# Designing a minibinder for an OmpA-like domain

The target is an OmpA-like transmembrane domain-containing outer membrane protein from Photobacterium.

Target sequence: MKKHTLLVGLLFCTNATASLIQGHEIYTMFGAGFNNDNTQFQFTPGFQISNRWYLESTMLFDYDIDMYSYSSNSKLNQSTDSFSVALTPLYMYPVSEYFTSYAKLGGYFAKYKSTRNDESNNSVQLLEKYSEDGITFGVGLQYTTTGPTMGETMLSARLGADWYNKGYTPKHLDKRPVIGIQMGLVF

Starting binder: DIFHHIASMVFSTLSIFALYLRRRREAEGEGGEERRRKEAEIRAEIRKLAFETQISLIIQAIDDF

Structure prediction before any mutation:
Amino acid sequence: MKKHTLLVGLLFCTNATASLIQGHEIYTMFGAGFNNDNTQFQFTPGFQISNRWYLESTMLFDYDIDMYSYSSNSKLNQSTDSFSVALTPLYMYPVSEYFTSYAKLGGYFAKYKSTRNDESNNSVQLLEKYSEDGITFGVGLQYTTTGPTMGETMLSARLGADWYNKGYTPKHLDKRPVIGIQMGLVF
Amino acid sequence: DIFHHIASMVFSTLSIFALYLRRRREAEGEGGEERRRKEAEIRAEIRKLAFETQISLIIQAIDDF
């Protein structure tokens, strides 16, 4: 089955879903995630299911490994690129006029590609590609403004901590949460 | 390329927001019930565009990895 057939099927579902969400909030958050030794770009689209329940998908792109391939201590450089996508139901609980706490739980899928650069002959070698899937849990705090000129569209900021049960990163021994700082728009 | 996806995601989000603000300013000259109807229409259009754009960006990222 070619990807184009799957894409056409998704477009059918997208039209039906778009009609259902006409009266519900849609948001897009983006920012950075940090764990012990990595920085990732985060992109988190989401939409409101009901009054306090949301569904969101967080994508993580770990690109700093390629940016750090400027080696200071070796003639061989090794870098790992990763991409993950999570799908999480999310519950938002208002704690004040502008602050909302949240908790989310769901699944994720990640892919990793490791390469080695040999500085002496300027070559790139693919070391490994692998994938993983698992469970992710997150909590955080969201600040949202409601200005007069933006009554139905809000600016928001989020500080959160997300755990990935298999560590997410290629090192897997780093079980610490990914600390995320995001900003975005609510439509 | 990771940078390509990141740039597309950020640019698309900001472009949709800019479009929403422009459409809202175009509606400011209306009064009463007509203004309220127009604002609801603009918001529905923007929500549909945002959803479709988000889905497209996710699919492109998945296809490239």

All structures and binding effects here are computed, and none has been tested by experiment.

## Helix 1 and the target loop around T153

Q: If we swap in T13Y, F17T and R43Y, does the binder hold the target any differently?

A: Yes, it is predicted to lose hold, so the starting design remains the parent, our best so far. The original T13 touches target T28 and F30, F17 touches target T153 and L185, and R43 forms a salt bridge with target E152. The candidate cannot be placed reliably, and no single mutation can be blamed.

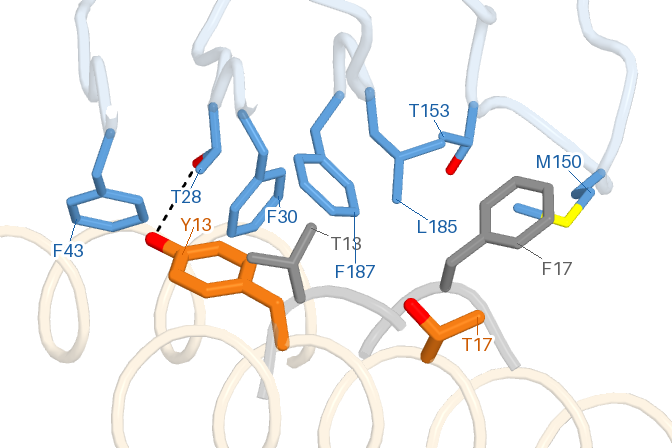
T13Y and F17T near target T28, F30, T153 and L185, with old side chains gray, new ones orange and target residues blue. Dashes in these pictures mark polar contacts in a single prediction; the text goes by what most predictions agree on, which may be fewer bonds.

Q: True or false: F17Q would cost the binder some binding.

A: False; predicted binding improves greatly, and this candidate becomes the parent. Glutamine keeps phenylalanine's contacts with target T153 and L185, reaches F187, and hydrogen-bonds to T153 and the M150 backbone. Its amide probably satisfies polar groups that a phenyl ring cannot.

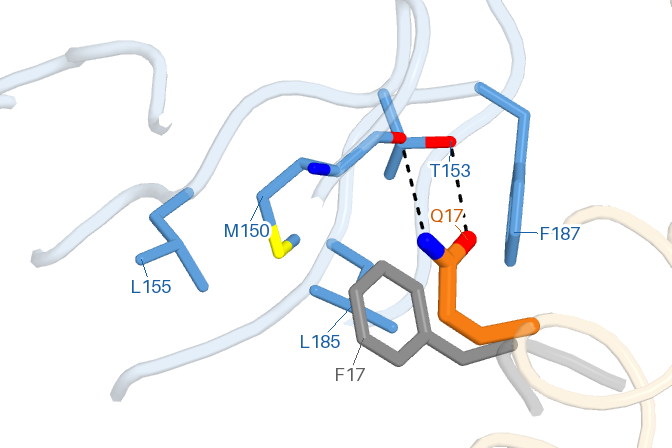
F17Q beside target M150, T153, L185 and F187.

## The N-terminal loop and helix 2

Q: Is it correct that the candidate with I2F and E52D outperforms the parent?

A: Incorrect; modeled binding is on par, and the parent stays. Binder position 2 keeps target F61 but loses D81, while the shorter acid at 52 loses target T14. These contacts seem dispensable here.

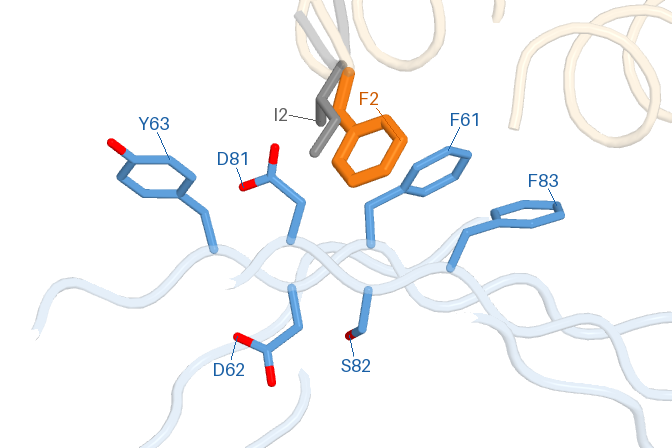
I2F near target F61, Y63 and D81.

Q: Does swapping in R47L change the binder's hold?

A: Yes, it is predicted to hold better, and R47L is carried forward. Arginine hydrogen-bonds to the backbone of target Q22, H24 and F187. Leucine instead nestles against target I21, I26 and F47, and the binder shifts position. A hydrophobic side chain may suit this patch because it avoids the cost of stripping water from a charge.

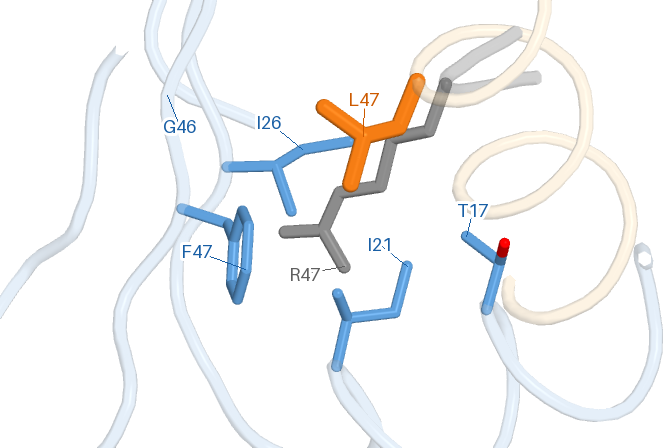
R47L near target I21, I26 and F47, with the old binder laid onto the new pose.

Q: True or false: A50M with Q54L would weaken binding.

A: True; predicted binding falls sharply, and both are dropped. The parent's Q54 hydrogen-bonds to target S57 and the backbones of F43 and S57. Leucine cannot make those bonds and keeps only target P45. Binder A50 grazes the target, whereas methionine finds no lasting contact, and the pose moves. The lost bonds are a plausible cause, though either mutation could contribute.

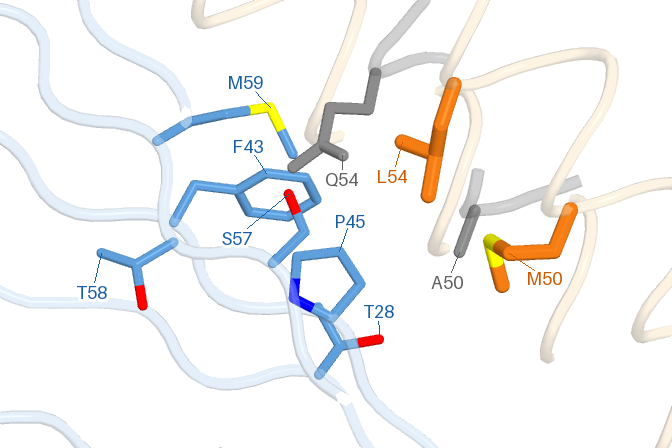
Q54L and A50M near target F43, P45 and S57.

Q: Is it correct that combining L47G, Q54K and D64N beats the parent?

A: Incorrect; the candidate is predicted to bind far worse and is discarded. Glycine removes the leucine that meets target I21, I26 and F47, while lysine puts a charge where Q54 bonds to target S57. The parent's D64 bonds through its backbone to target K113. With no reliable placement for the candidate, the cause remains uncertain.

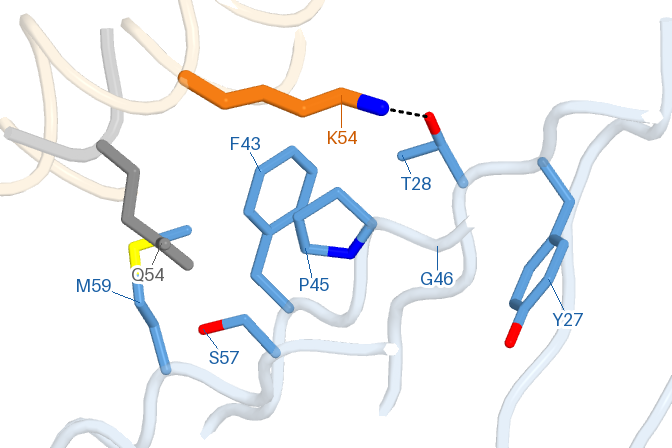
Q54K near target F43, P45, S57 and M59.

## The chain ends and the target's aromatic surface

Q: If we swap in D1S, does the binder hold on any differently?

A: Not really; predicted binding is about the same, so the parent stays. Neither residue at this tip of the binder makes lasting contact with the target, which probably explains the indifference.

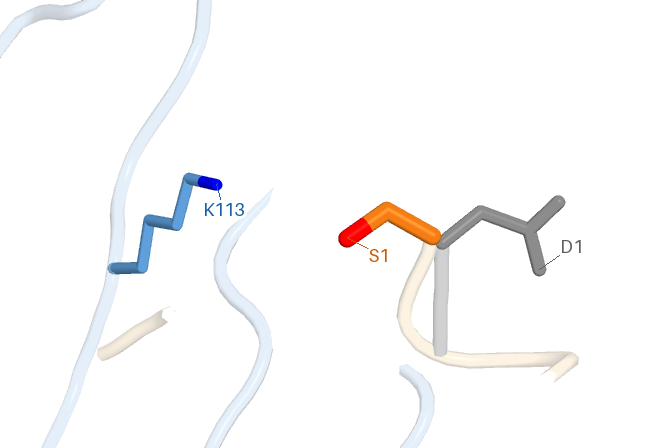
D1S with target K113.

Q: True or false: H5Y would cost some binding.

A: False; modeled binding is retained, though the mutation is not adopted. Histidine and tyrosine both lean against target F61 from helix 1, suggesting that either ring serves.

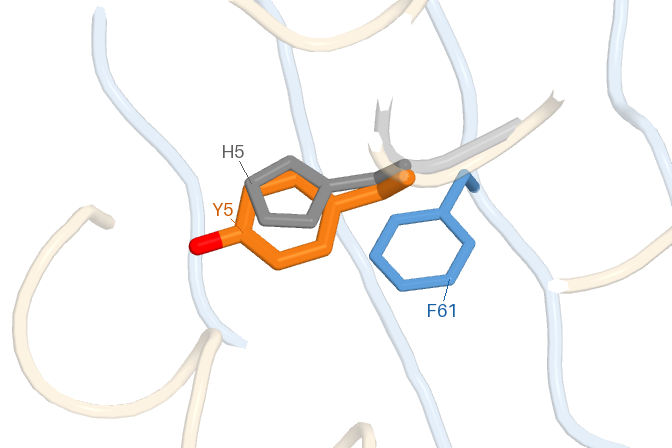
H5Y beside target F61.

Q: Is it correct that L14F binds better than the parent?

A: Incorrect; the predictions are level, and leucine stays. Both side chains reach from helix 1 to target F30, and the larger ring finds no additional partner.

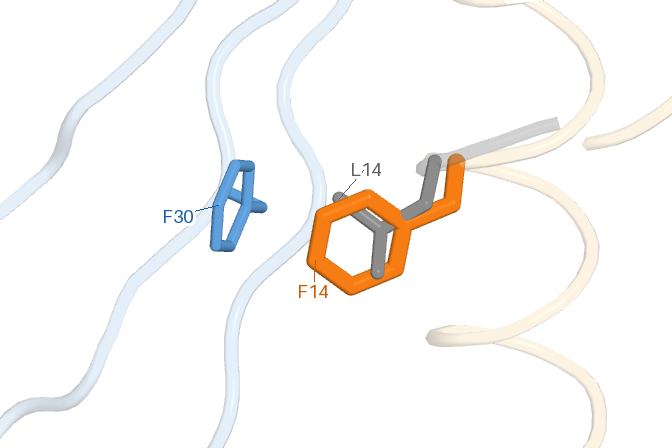
L14F beside target F30.

Q: Does the binder's hold change with F65H?

A: Yes, it is predicted to weaken greatly, so phenylalanine stays. At the binder's C-terminus, F65 lies against target F61, D81, S82, F83, K111 and Y112. Histidine hydrogen-bonds to target D81 but packs against only F83 and K111. That bond apparently cannot replace the broad fit of a larger, more hydrophobic ring.

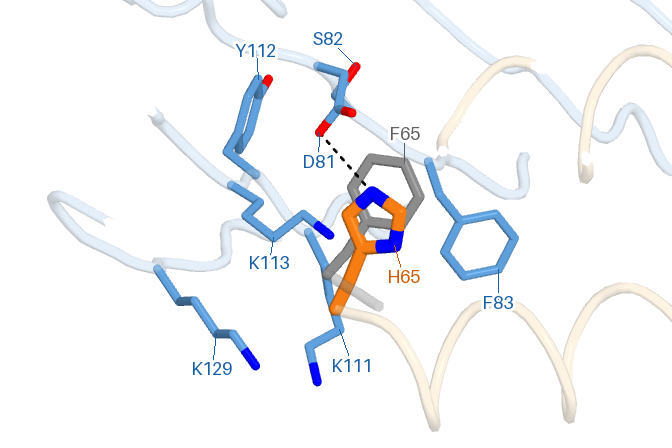
F65H among target D81, F83, K111 and Y112.

## Across both binder helices

Q: True or false: I6A, V10I and K48Q together would reduce binding.

A: False; predicted binding improves, and this candidate becomes the parent. On helix 1, alanine keeps target F41 and F61 and adds Y63, with a hydrogen bond from the binder backbone. Isoleucine at 10 reaches target F41, where the parent's valine has no stable contact. On helix 2, glutamine keeps a hydrogen bond to target T14, adds T17, and trades the F12 backbone for that of C13. Any of these could contribute.

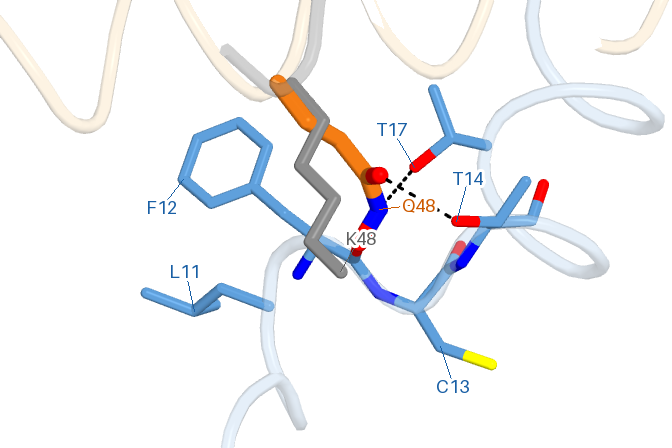
K48Q near target F12, C13, T14 and T17.

Q: Is it correct that R43Y with Q54T outperforms the parent?

A: Incorrect; computed binding is far worse, and neither is kept. Tyrosine retains arginine's contacts with target I21 and I26 and spreads over G23 to E25. The shorter threonine, however, loses the bonds to target F43 and S57 and only brushes M59, and the binder shifts. Suspicion again falls on losing Q54, although tyrosine may also hurt.

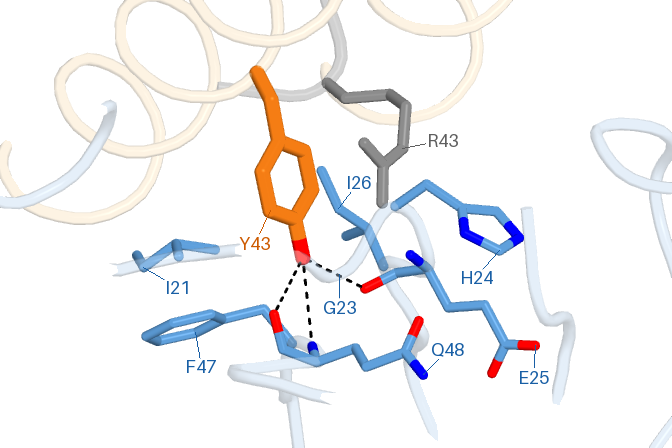
R43Y near target I21, H24, E25 and I26.

Q: If we swap in Y20L, L21I and A44Q, is the hold any different?

A: Yes, it is predicted to be much weaker, so the parent stays. Binder position 20 keeps target F187 but loses its hydrogen bond to T153, and position 21 moves from target L185 to T153. Position 44 gains a bond to the target's F12 backbone but loses T17. The missing tyrosine hydroxyl may matter, but its effect is not isolated.

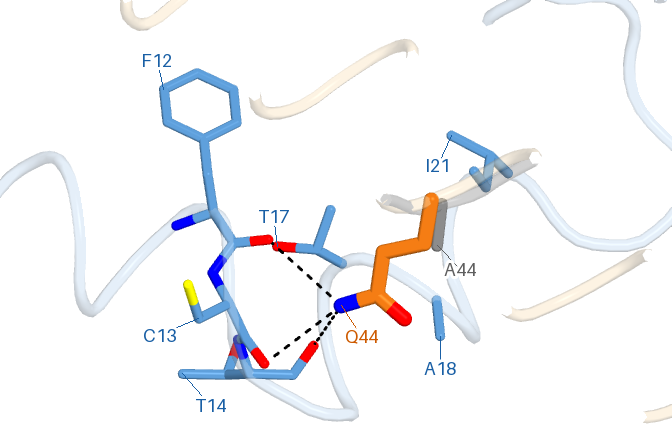
A44Q near target F12, T17 and A18.

Q: True or false: I2K with I58F would cost the binder some binding.

A: False; predicted binding rises, and both are carried forward. Lysine keeps the contacts with target Y63 and D81, adding a salt bridge to D81 and a hydrogen bond to the D64 backbone. On helix 2, phenylalanine keeps target F83 and V85 and exchanges M59 for F109. Charge pairing, aromatic packing or both could explain the gain.

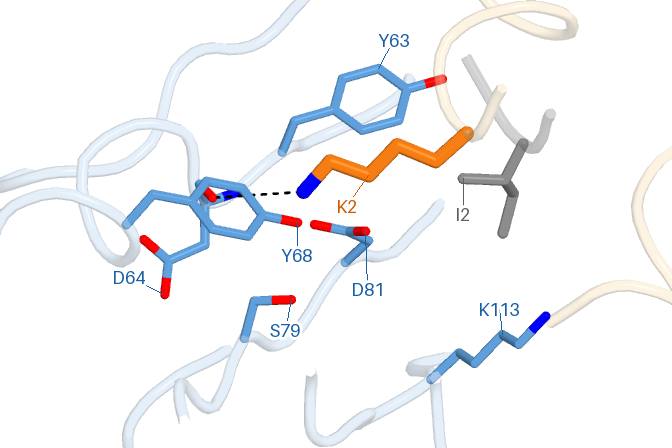
I2K near target Y63, D64 and D81.

Q: Is it correct that T13Y with Y20N improves on the parent?

A: Incorrect; predicted binding drops steeply, and both are rejected. Tyrosine at binder position 13 keeps target F43 and hydrogen-bonds to T28, but leaves F30. Asparagine at 20 loses hold of target T153 and F187, perhaps because it is too short. Either mutation could be responsible.

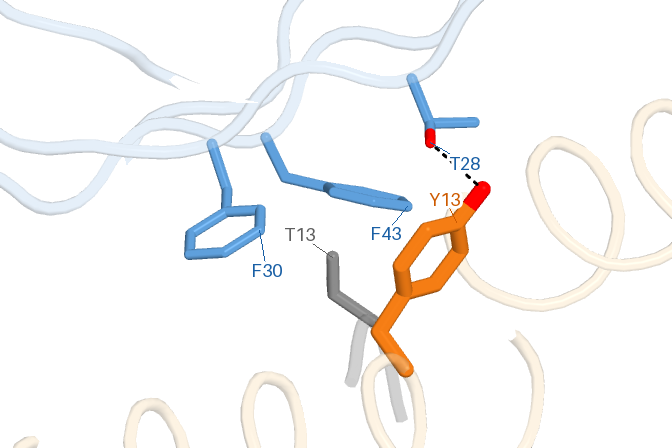
T13Y near target T28, F30 and F43.

## The whole interface

The best design carries I2K, I6A, V10I, F17Q, R47L, K48Q and I58F, and is predicted to bind far better than the start.

Final binder: DKFHHAASMIFSTLSIQALYLRRRREAEGEGGEERRRKEAEIRAEILQLAFETQISLFIQAIDDF

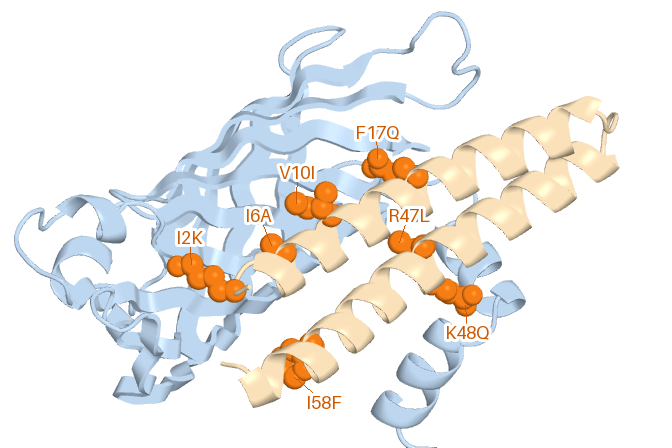
The final complex, with the target pale blue, the binder pale orange and mutated side chains as orange spheres.

Single mutations give the clearest guidance. The predictions favor glutamine at binder position 17, which in the final pose hydrogen-bonds to target T28. They also favor hydrophobic leucine at 47, against target I26 and F47, and phenylalanine at 65, against target F61, F83 and K111.

Combined mutations suggest keeping the binder's Q54 amide for target F43 and S57, and its Y20 ring and hydroxyl for target F187 and T153. A small residue at binder position 6, a larger aliphatic one at 10 and an amide at 48 are favored as a group. So are lysine at 2, near target D81, and an aromatic ring at 58, near target F109. Binder positions 1, 5 and 14 tolerate the substitutions tried without benefit.

The predictions argue against histidine at 65 and, less directly, against replacing Q54 or Y20 or putting tyrosine at 13 or 43. They favor new hydrogen bonds that preserve the surrounding packing over those that come at its expense.